# Reshaping a minibinder against a SAM-dependent methyltransferase

The target was a SAM-dependent methyltransferase from Algiphilus sp., or possibly one domain of it. The binding site centred on a helix and the loop leading into it, with nearby strands along one edge.

Target sequence: MELKDIVPWGRSGAEYARMFALTAEDLSGRRVLSFGDGPSDFNLWARSQCAQVQSVDPLYAYDADAIAARIEAVRPDIVAGLQQSEAAFHWEEFDSPQAMVDNRLATMARFLEDFRARAHDNAVYLPRALPDLEGAIQADLGLCSHLLFLYSAHIDAATHWAWLQAMLGRVSELRIYPLVRLDGAPSEHVPVLRARLREAGYAVEQCPCNYRVQRDAYHYLRVTR

Starting minibinder, 94 residues long: MSYAVLMKILWDMDDVADDLLSRIQDVIDKFRAKGKEKDADELQAKKKAFNKELAEIAGLVAEGKSLEEVIKSLGKFILKMYKTLVKYRNKAEQ

Predicted starting complex, target first:
């Protein structure tokens, strides 16, 4: 995947806490493996919560200056898109499209500072893409943000399953958010994958969260053995 | 009904099915704790059969069957699971 094909747009650690209903017990003294973080500051934030964290994203194959330049290149289009789509979002987490943009830019600035210091350390930032997790740690908690179900229109159930198996091979518990597609409709892959997870011996639960950005995205899927 | 409404109904019914499977597992564990291994094995086999049938019903979504038909099939099956739970839970309490 080339950098020009990536739209780097990072969510904050506080947003992750709301998306996944994260508690101190989920984080303090725990190993966390987070998939598809992009330029999120979650790794930095979760380490400040005393977690041991590895973030996995193909973006991490690029240096911080290249990522920063790409963020600036896409910023005008992202801002325009948010302003044009204002009615498609809840404005509870952020007061306005501008407040969201400001938060995301600050988040990505914190990411870039940390990444510059730690990009050489694959134990912190692993430049891999699902389903390839060579070098990933074993973890107590796995987080999959805006990577699965969201792209159901373009990614089939078999690919979803392969990605789930790869993540579940590394974590004791997996949380997946959101369960809706980009258009806000419920993903058609959720029932099929829940059935496959049951057959493979996993417990599966749809859990509420208090994150209110994308309409109808009010739950994460919790998978345990 | 619309796709979004029907699919959310299916998600909620999957929640009911998973809750029933969890309660069935609790009964299996109770049998094993009491040394009633034959009853535990029997219920374990039923749970495995339930998971297979749930997968067949979910496959109807992938086959493009109407969501109304899938909901009907899942509803009948959830009732079957509930009846099994009650039967074995009563037996485990004796």
């Amino acid at each position: 995947m080339e950098l020009k094909d990536i739209v780097p747009w990072g969510r904050s650690g506080a947003e992750y806490a709301r998306m996944f209903a994260l508690t101190a017990e989920d984080l303090s003294g725990r190993r966390v493996l987070s998939f598809g973080d992009g330029p999120s500051d979650f790794n930095l934030w979760a380490r400040s919560q005393c977690a041991q964290v590895q973030s996995v994203d193909p973006l991490y194959a690029y240096d911080a200056d290249a990522i920063a330049a790409r963020i600036e290149a896409v910023r005008p289009d992202i801002v325009a898109g948010l302003q044009q789509s204002e009615a498609a979002f809840h404005w509870e987490e952020f007061d306005s499209p501008q407040a969201m943009v400001d938060n995301r830019l600050a988040t990505m600035a914190r990411f870039l500072e940390d990444f510059r210091a730690r990009a050489h350390d694959n134990a912190v930032y692993l430049p891999r893409a699902l389903p390839d997790l060579e070098g990933a740690i074993q973890a107590d908690l796995g987080l999959c943000s805006h990577l699965l179900f969201l792209y159901s229109a373009h990614i089939d159930a078999a690919t979803h399953w392969a990605w789930l198996q790869a993540m579940l091979g590394r974590v004791s518990e997996l949380r997946i958010y959101p369960l809706v597609r980009l258009d806000g409709a419920p993903s058609e892959h959720v029932p099929v994958l829940r059935a496959r997870l049951r057959e493979a011996g996993y417990a599966v639960e749809q859990c509420p969260c208090n994150y209110r950005v994308q309409r109808d995205a009010y739950h994460y899927l919790r998978v345990t053995r | 009904m619309s796709y979004a409404v029907l699919m959310k109904i299916l998600w909620d019914m999957d929640d009911v099915a998973d809750d029933l499977l969890s309660r069935i597992q609790d009964v299996i564990d109770k049998f094993r704790a009491k040394g009633k291994e034959k009853d535990a094995d029997e219920l374990q086999a039923k749970k495995k059969a339930f998971n297979k049938e749930l997968a067949e019903i979910a496959g109807l979504v992938a086959e493009g069957k109407s969501l109304e038909e899938v909901i009907k099939s899942l509803g009948k099956f959830i009732l079957k699971m509930y009846k099994t739970l009650v039967k074995y839970r009563n037996k485990a309490e004796q």

Two binder helices faced this site. The first ran from the target's loop around Pro186 to its Arg194 and Arg198, and the second lay near its Val192 and Glu199. Every structure and every effect on binding described here came from computation, with no experiment behind it. Each candidate was made from the working design, the best one so far, and compared with it.

## The arginine pair and the neighbouring helix surface

The first swap was D14L. In the binder's first helix, Asp14 had rested against the target's Arg194 and formed a salt bridge with Arg198. The candidate underperformed the starting design in silico by a wide margin and was dropped. It could not be placed reliably on the target, perhaps because leucine offered no hydrogen bonds in a polar spot.

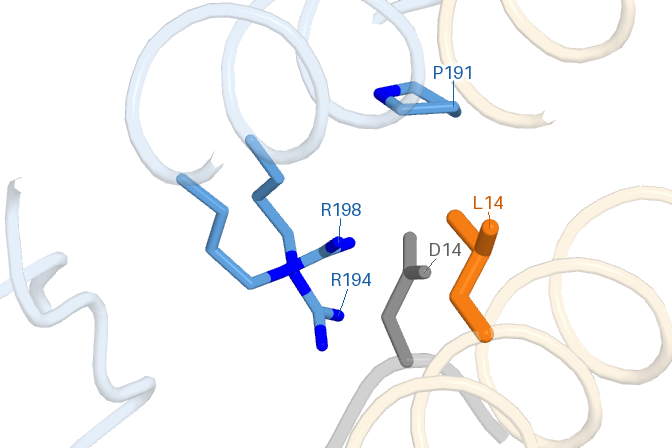
D14L is shown with the old side chain in gray, the new one in orange, and target residues Pro191, Arg194 and Arg198 in blue. Here and below, any dashes link polar atoms that lie close in one sampled model; the text follows the consensus of the predictions, so the two can differ.

A55V+A58M changed the second helix, where Ala55 had touched the target's Glu199 and Ala58 had only grazed Pro191, Val192 and Ala195. This pair greatly outperformed the start in silico and became the working design. Val55 reached Ala195 and Arg196 as well as Glu199, while Met58 settled against the residues that alanine had skimmed. The larger nonpolar side chains probably filled empty space, though neither swap could be credited alone.

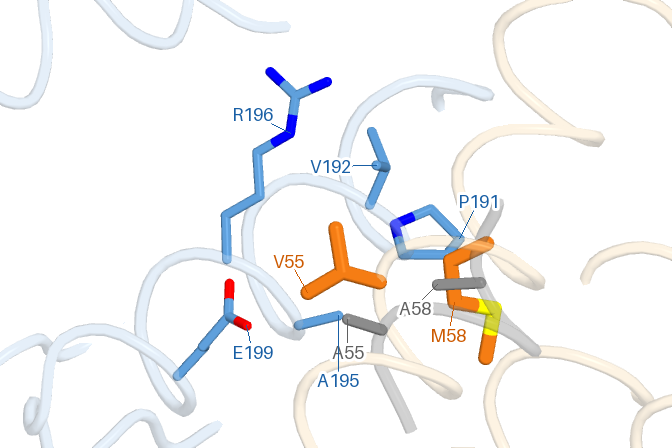
A55V+A58M is shown beside target residues Pro191, Val192, Ala195, Arg196 and Glu199.

Next came M7Q+K52I. Binder Met7 had lain against the target's Pro186 and Pro191, and binder Lys52 had scarcely reached Glu199. In silico, the candidate heavily underperformed the working design. No dependable binding arrangement emerged. Polar glutamine may have suited the proline rings less well than methionine, but the swap at 52 could also have contributed.

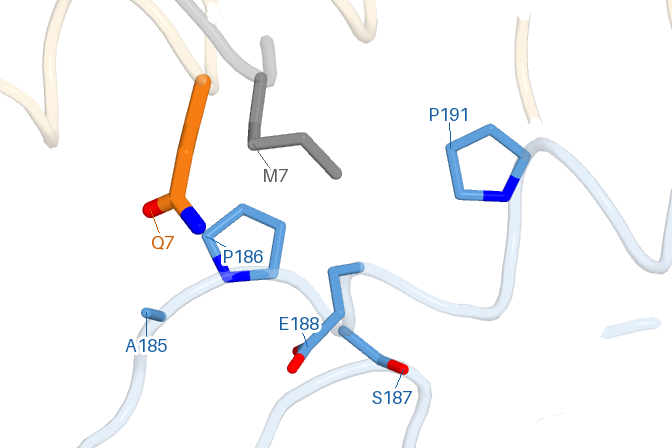
M7Q appears with target residues Ala185 through Glu188 and Pro191.

D18T replaced a first-helix aspartate that had leaned on the target's Arg198 and paired with its charge. The result underperformed badly in silico. Thr18 still touched Arg198 and hydrogen-bonded to it, but the salt bridge was gone. Binder Leu10 also lost contact with Pro191, as did binder Met58 with Ala195. A neutral hydroxyl seemed a poor substitute for a carboxylate here.

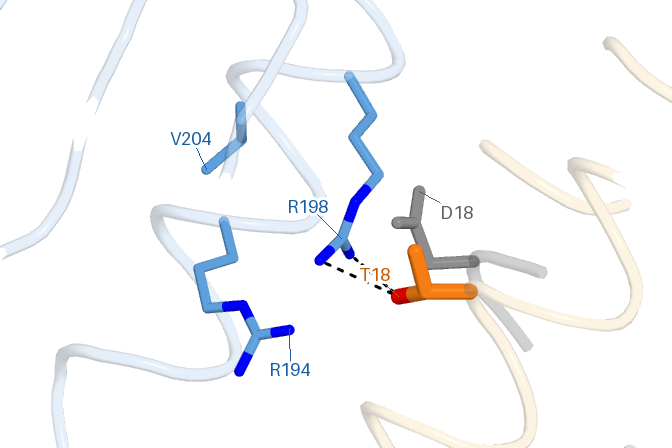
D18T is drawn with target residues Arg194, Arg198 and Val204.

D15E+V55D altered both helices. Asp15 had formed a salt bridge with the target's Arg194, and Val55 had covered its Ala195, Arg196 and Glu199. This candidate underperformed by a large margin in silico, and its position on the target was uncertain. An acid at 55 could have given up nonpolar contact and repelled Glu199, although the two swaps were not tested separately.

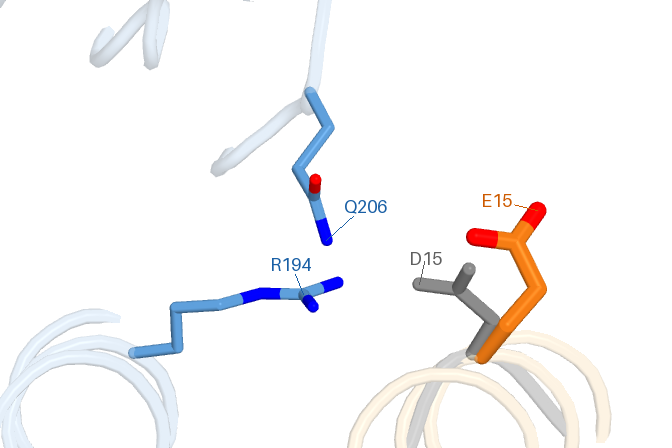
D15E is overlaid on the earlier design's pose, near target residues Arg194 and Gln206.

## The margins of the binder's second helix

K52Q removed the charge from a binder lysine that had only brushed the target's Glu199. It underperformed the working design in silico. Gln52 made the same marginal contact, so the contacts did not explain the decline. One possibility was that lysine had supplied a longer-range attraction to the glutamate.

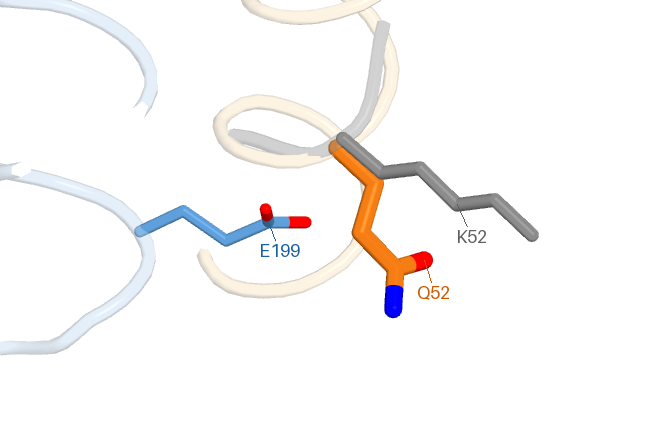
K52Q is shown next to target residue Glu199.

Farther along, A62K replaced an alanine that had sat just within reach of the target's Ala157, Glu188, His189 and Val192. In silico this swap underperformed severely. The complex could not be modelled with confidence. A long, charged side chain may have lacked room among those neighbours, since even a residue with little contact can occupy a tight space.

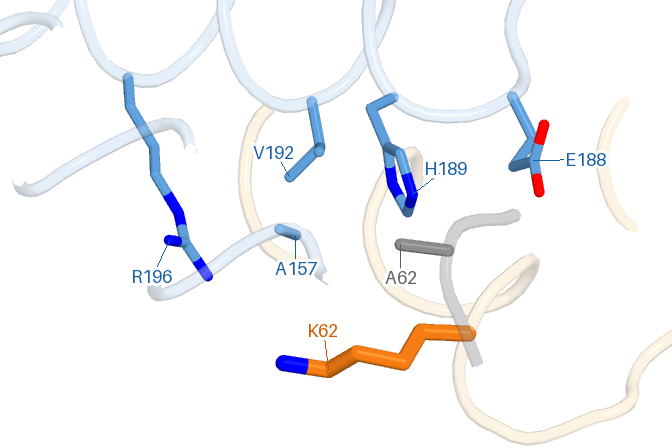
A62K is overlaid on the earlier design's pose, among target residues Ala157, Glu188, His189, Val192 and Arg196.

## The acidic face of the binder's first helix

In D14P+D18S, both original aspartates had formed salt bridges with the target, Asp14 with Arg194 and Arg198, and Asp18 with Arg198. The pair greatly underperformed in silico and gave no trustworthy placement. Proline lacks the backbone hydrogen that a helix needs and may have distorted this one, while serine removed the charge at 18. Either could have caused the loss.

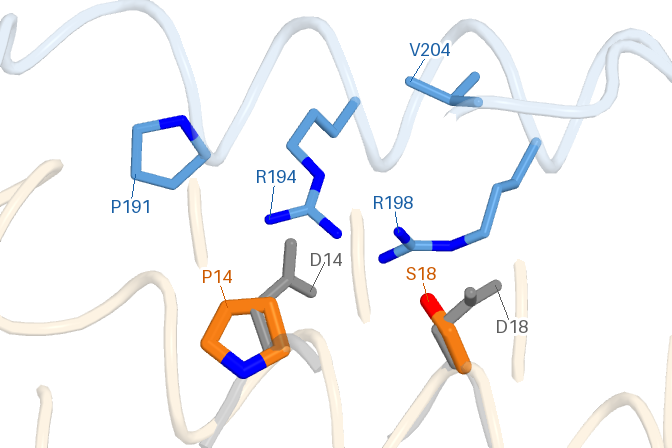
D14P+D18S is overlaid on the earlier design's pose, with target residues Pro191, Arg194, Arg198 and Val204.

D14E+D15E lengthened two binder acids by one carbon each. Asp14 had paired with both target arginines, and Asp15 with Arg194. The candidate ran about level with the working design in silico and was not adopted. Glu14 touched Pro191, bridged to Arg194 and hydrogen-bonded to the backbone of Ala195, while Glu15 bridged to both arginines. Binder Met58 lost its contact with Ala195. The longer acids apparently redistributed the interactions without a net gain.

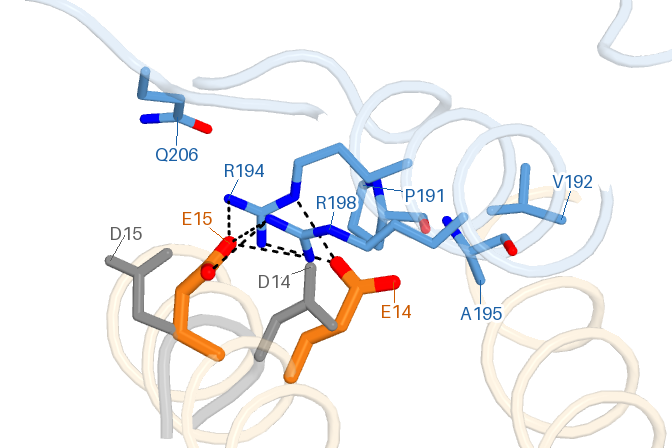
D14E+D15E appears with target residues including Pro191, Arg194, Ala195 and Arg198.

D14Q put a neutral amide in place of the same Asp14, the partner of the target's Arg194 and Arg198. It outperformed the working design in silico and was carried forward alongside A55V+A58M. Gln14 lay against Pro191 and Arg194 and hydrogen-bonded to the Pro191 backbone, while binder Asp18 gained a salt bridge to Arg194.

Position 14 therefore did not require a charge. Hydrogen bonding seemed the better explanation, since aspartate, glutamate and glutamine side chains all allow it, whereas leucine and proline do not. Glutamine can also donate a hydrogen bond to a backbone carbonyl, which may have given it the advantage.

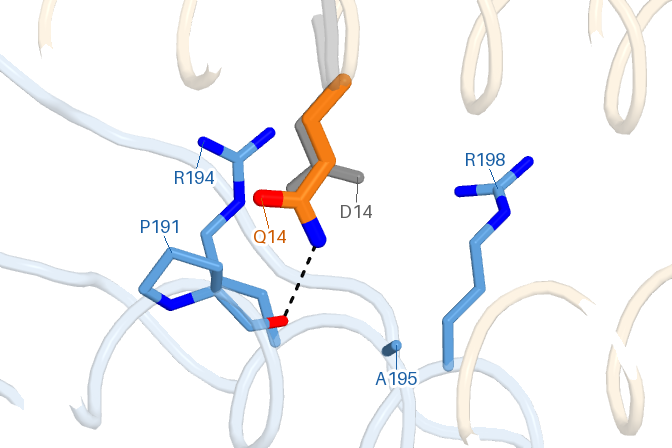
D14Q is shown with target residues Pro191, Arg194, Ala195 and Arg198.

## From the target's loop to Arg198

M7R+G59I changed binder Met7, which had rested on the target's Pro186 and Pro191, and binder Gly59, which had made only glancing contact with Val192. The combination underperformed the updated working design in silico. Arg7 kept both proline contacts and hydrogen-bonded to the backbone of Pro186 and Ser187, while Ile59 still hardly met Val192. However, binder Tyr3 lost its contact with Ala185 and its hydrogen bond to Pro186. The new bonds may have come at the tyrosine's expense, though neither swap was isolated.

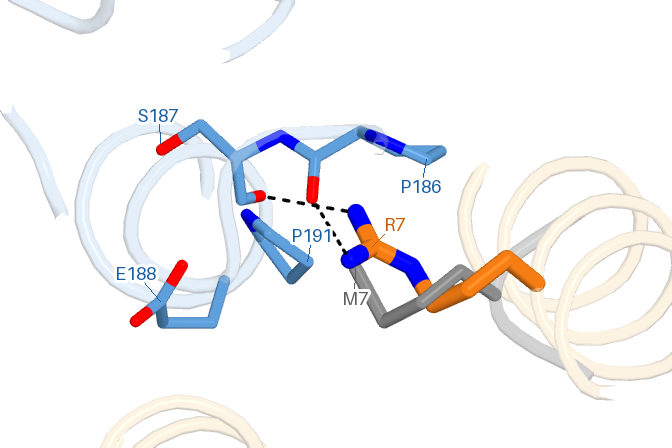
M7R is drawn beside target residues Pro186, Ser187, Glu188 and Pro191.

D18Q+S22K lay farther along the first helix. Asp18 had bridged to both target arginines, and Ser22 had hydrogen-bonded to Arg198. In silico, the candidate underperformed by a long way. The binder took up a different pose, in which neither new residue held a consistent contact with the target. Removing a negative charge and adding a positive one probably made this stretch a poor match for the arginines.

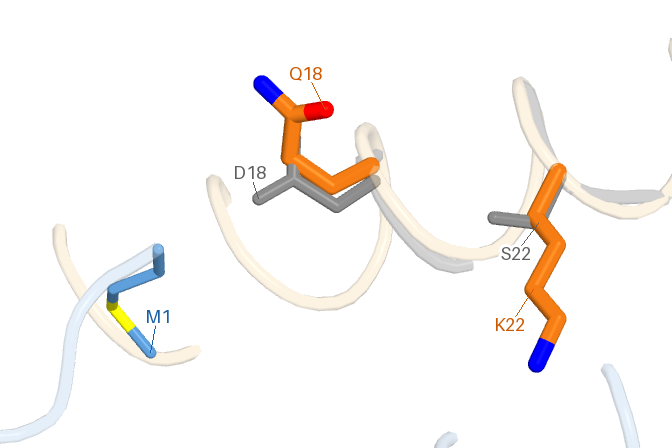
D18Q+S22K is shown with the old binder superimposed on the candidate and target residue Met1 drawn.

Y3E replaced the binder tyrosine that had lain across the target's Ala185 and Pro186 and hydrogen-bonded to the Pro186 backbone. It underperformed sharply in silico. Glu3 found no lasting partner, and binder Met7 traded its contact with Pro191 for one with Glu188. Glutamate presumably could replace neither the ring's broad surface nor its hydrogen-donating hydroxyl.

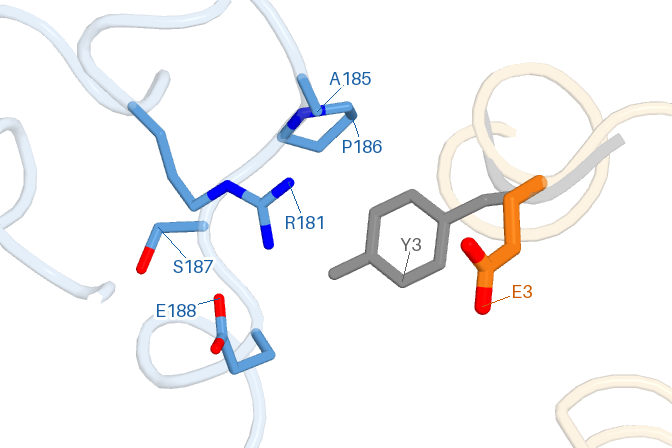
Y3E appears with target residues Arg181 and Ala185 through Glu188.

## Either side of the target's Pro191

M58Q exchanged the second-helix methionine, then in contact with the target's Pro191 and Val192, for a polar residue of similar size. The candidate greatly underperformed the working design in silico, and no convincing complex was predicted. Taken with the earlier result for A55V+A58M, this suggested that position 58 needed nonpolar character as well as reach.

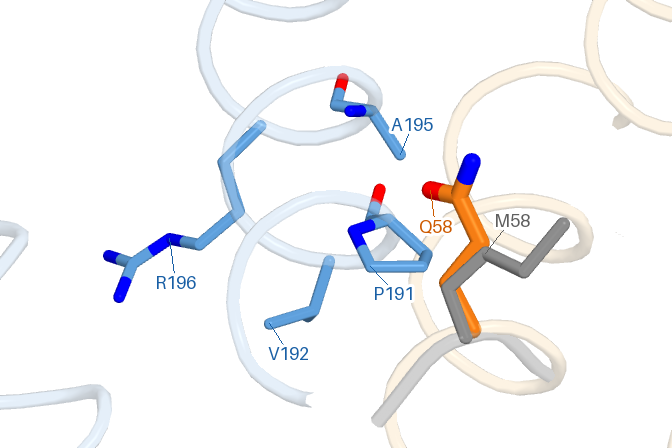
M58Q is overlaid on the earlier design's pose, by target residues Pro191, Val192, Ala195 and Arg196.

W11R+D15N changed two first-helix residues. Trp11 had touched the target's Leu179, Val190 and Gln206, and Asp15 had formed a salt bridge with its Arg194. The pair outperformed the working design in silico, and both swaps were kept. Arg11 retained only the Gln206 contact, and Asn15 hydrogen-bonded to Arg194. With less packing and a salt bridge gone, the contacts offered no clear reason for the gain, and it could not be assigned to either swap.

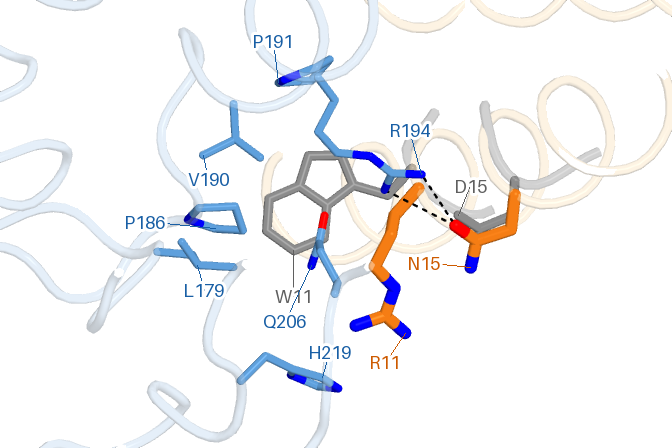
W11R+D15N is shown with target residues including Leu179, Val190, Arg194 and Gln206.

## The interface as a whole

The best design carried W11R+Q14's parent swap D14Q+D15N in its first helix and A55V+A58M in its second. It far outperformed the starting design in silico, and its interface was predicted with confidence.

Final sequence: MSYAVLMKILRDMQNVADDLLSRIQDVIDKFRAKGKEKDADELQAKKKAFNKELVEIMGLVAEGKSLEEVIKSLGKFILKMYKTLVKYRNKAEQ

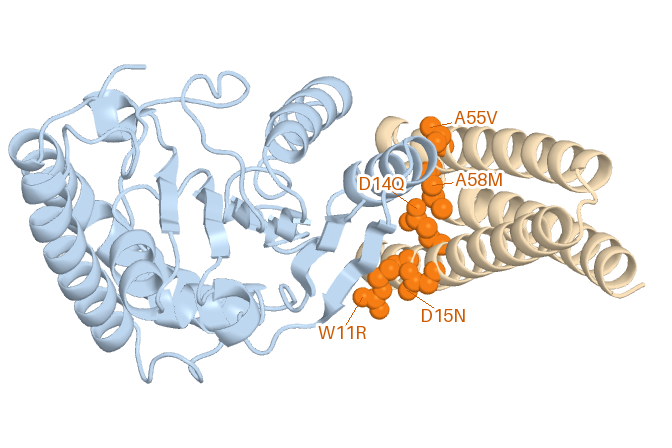
The final complex is shown with the target in pale blue, the binder in pale orange, and side chains that differ from the start as orange spheres.

The predictions favored a binder that covered the target's nonpolar surface. Binder Tyr3 lay on Ala185 and Pro186, Met7 spanned Pro186 and Pro191, Met58 covered Pro191, Val192 and Ala195, and Val55 extended that coverage toward Glu199.

Opposite the target's Arg194 and Arg198, they favored an acid at binder position 18, surrounded by neutral hydrogen-bonding side chains in Gln14, Asn15 and Ser22. Position 11 did not need an aromatic ring, at least alongside Asn15, and lysine was preferred to glutamine at 52.

The single swaps argued against leucine at 14, glutamate at 3, a polar side chain at 58, lysine at 62 and loss of the charge at 18. Less certainly, because they came in pairs, the others argued against proline at 14, a polar residue at 7, a positive charge at 22 and an acid at 55.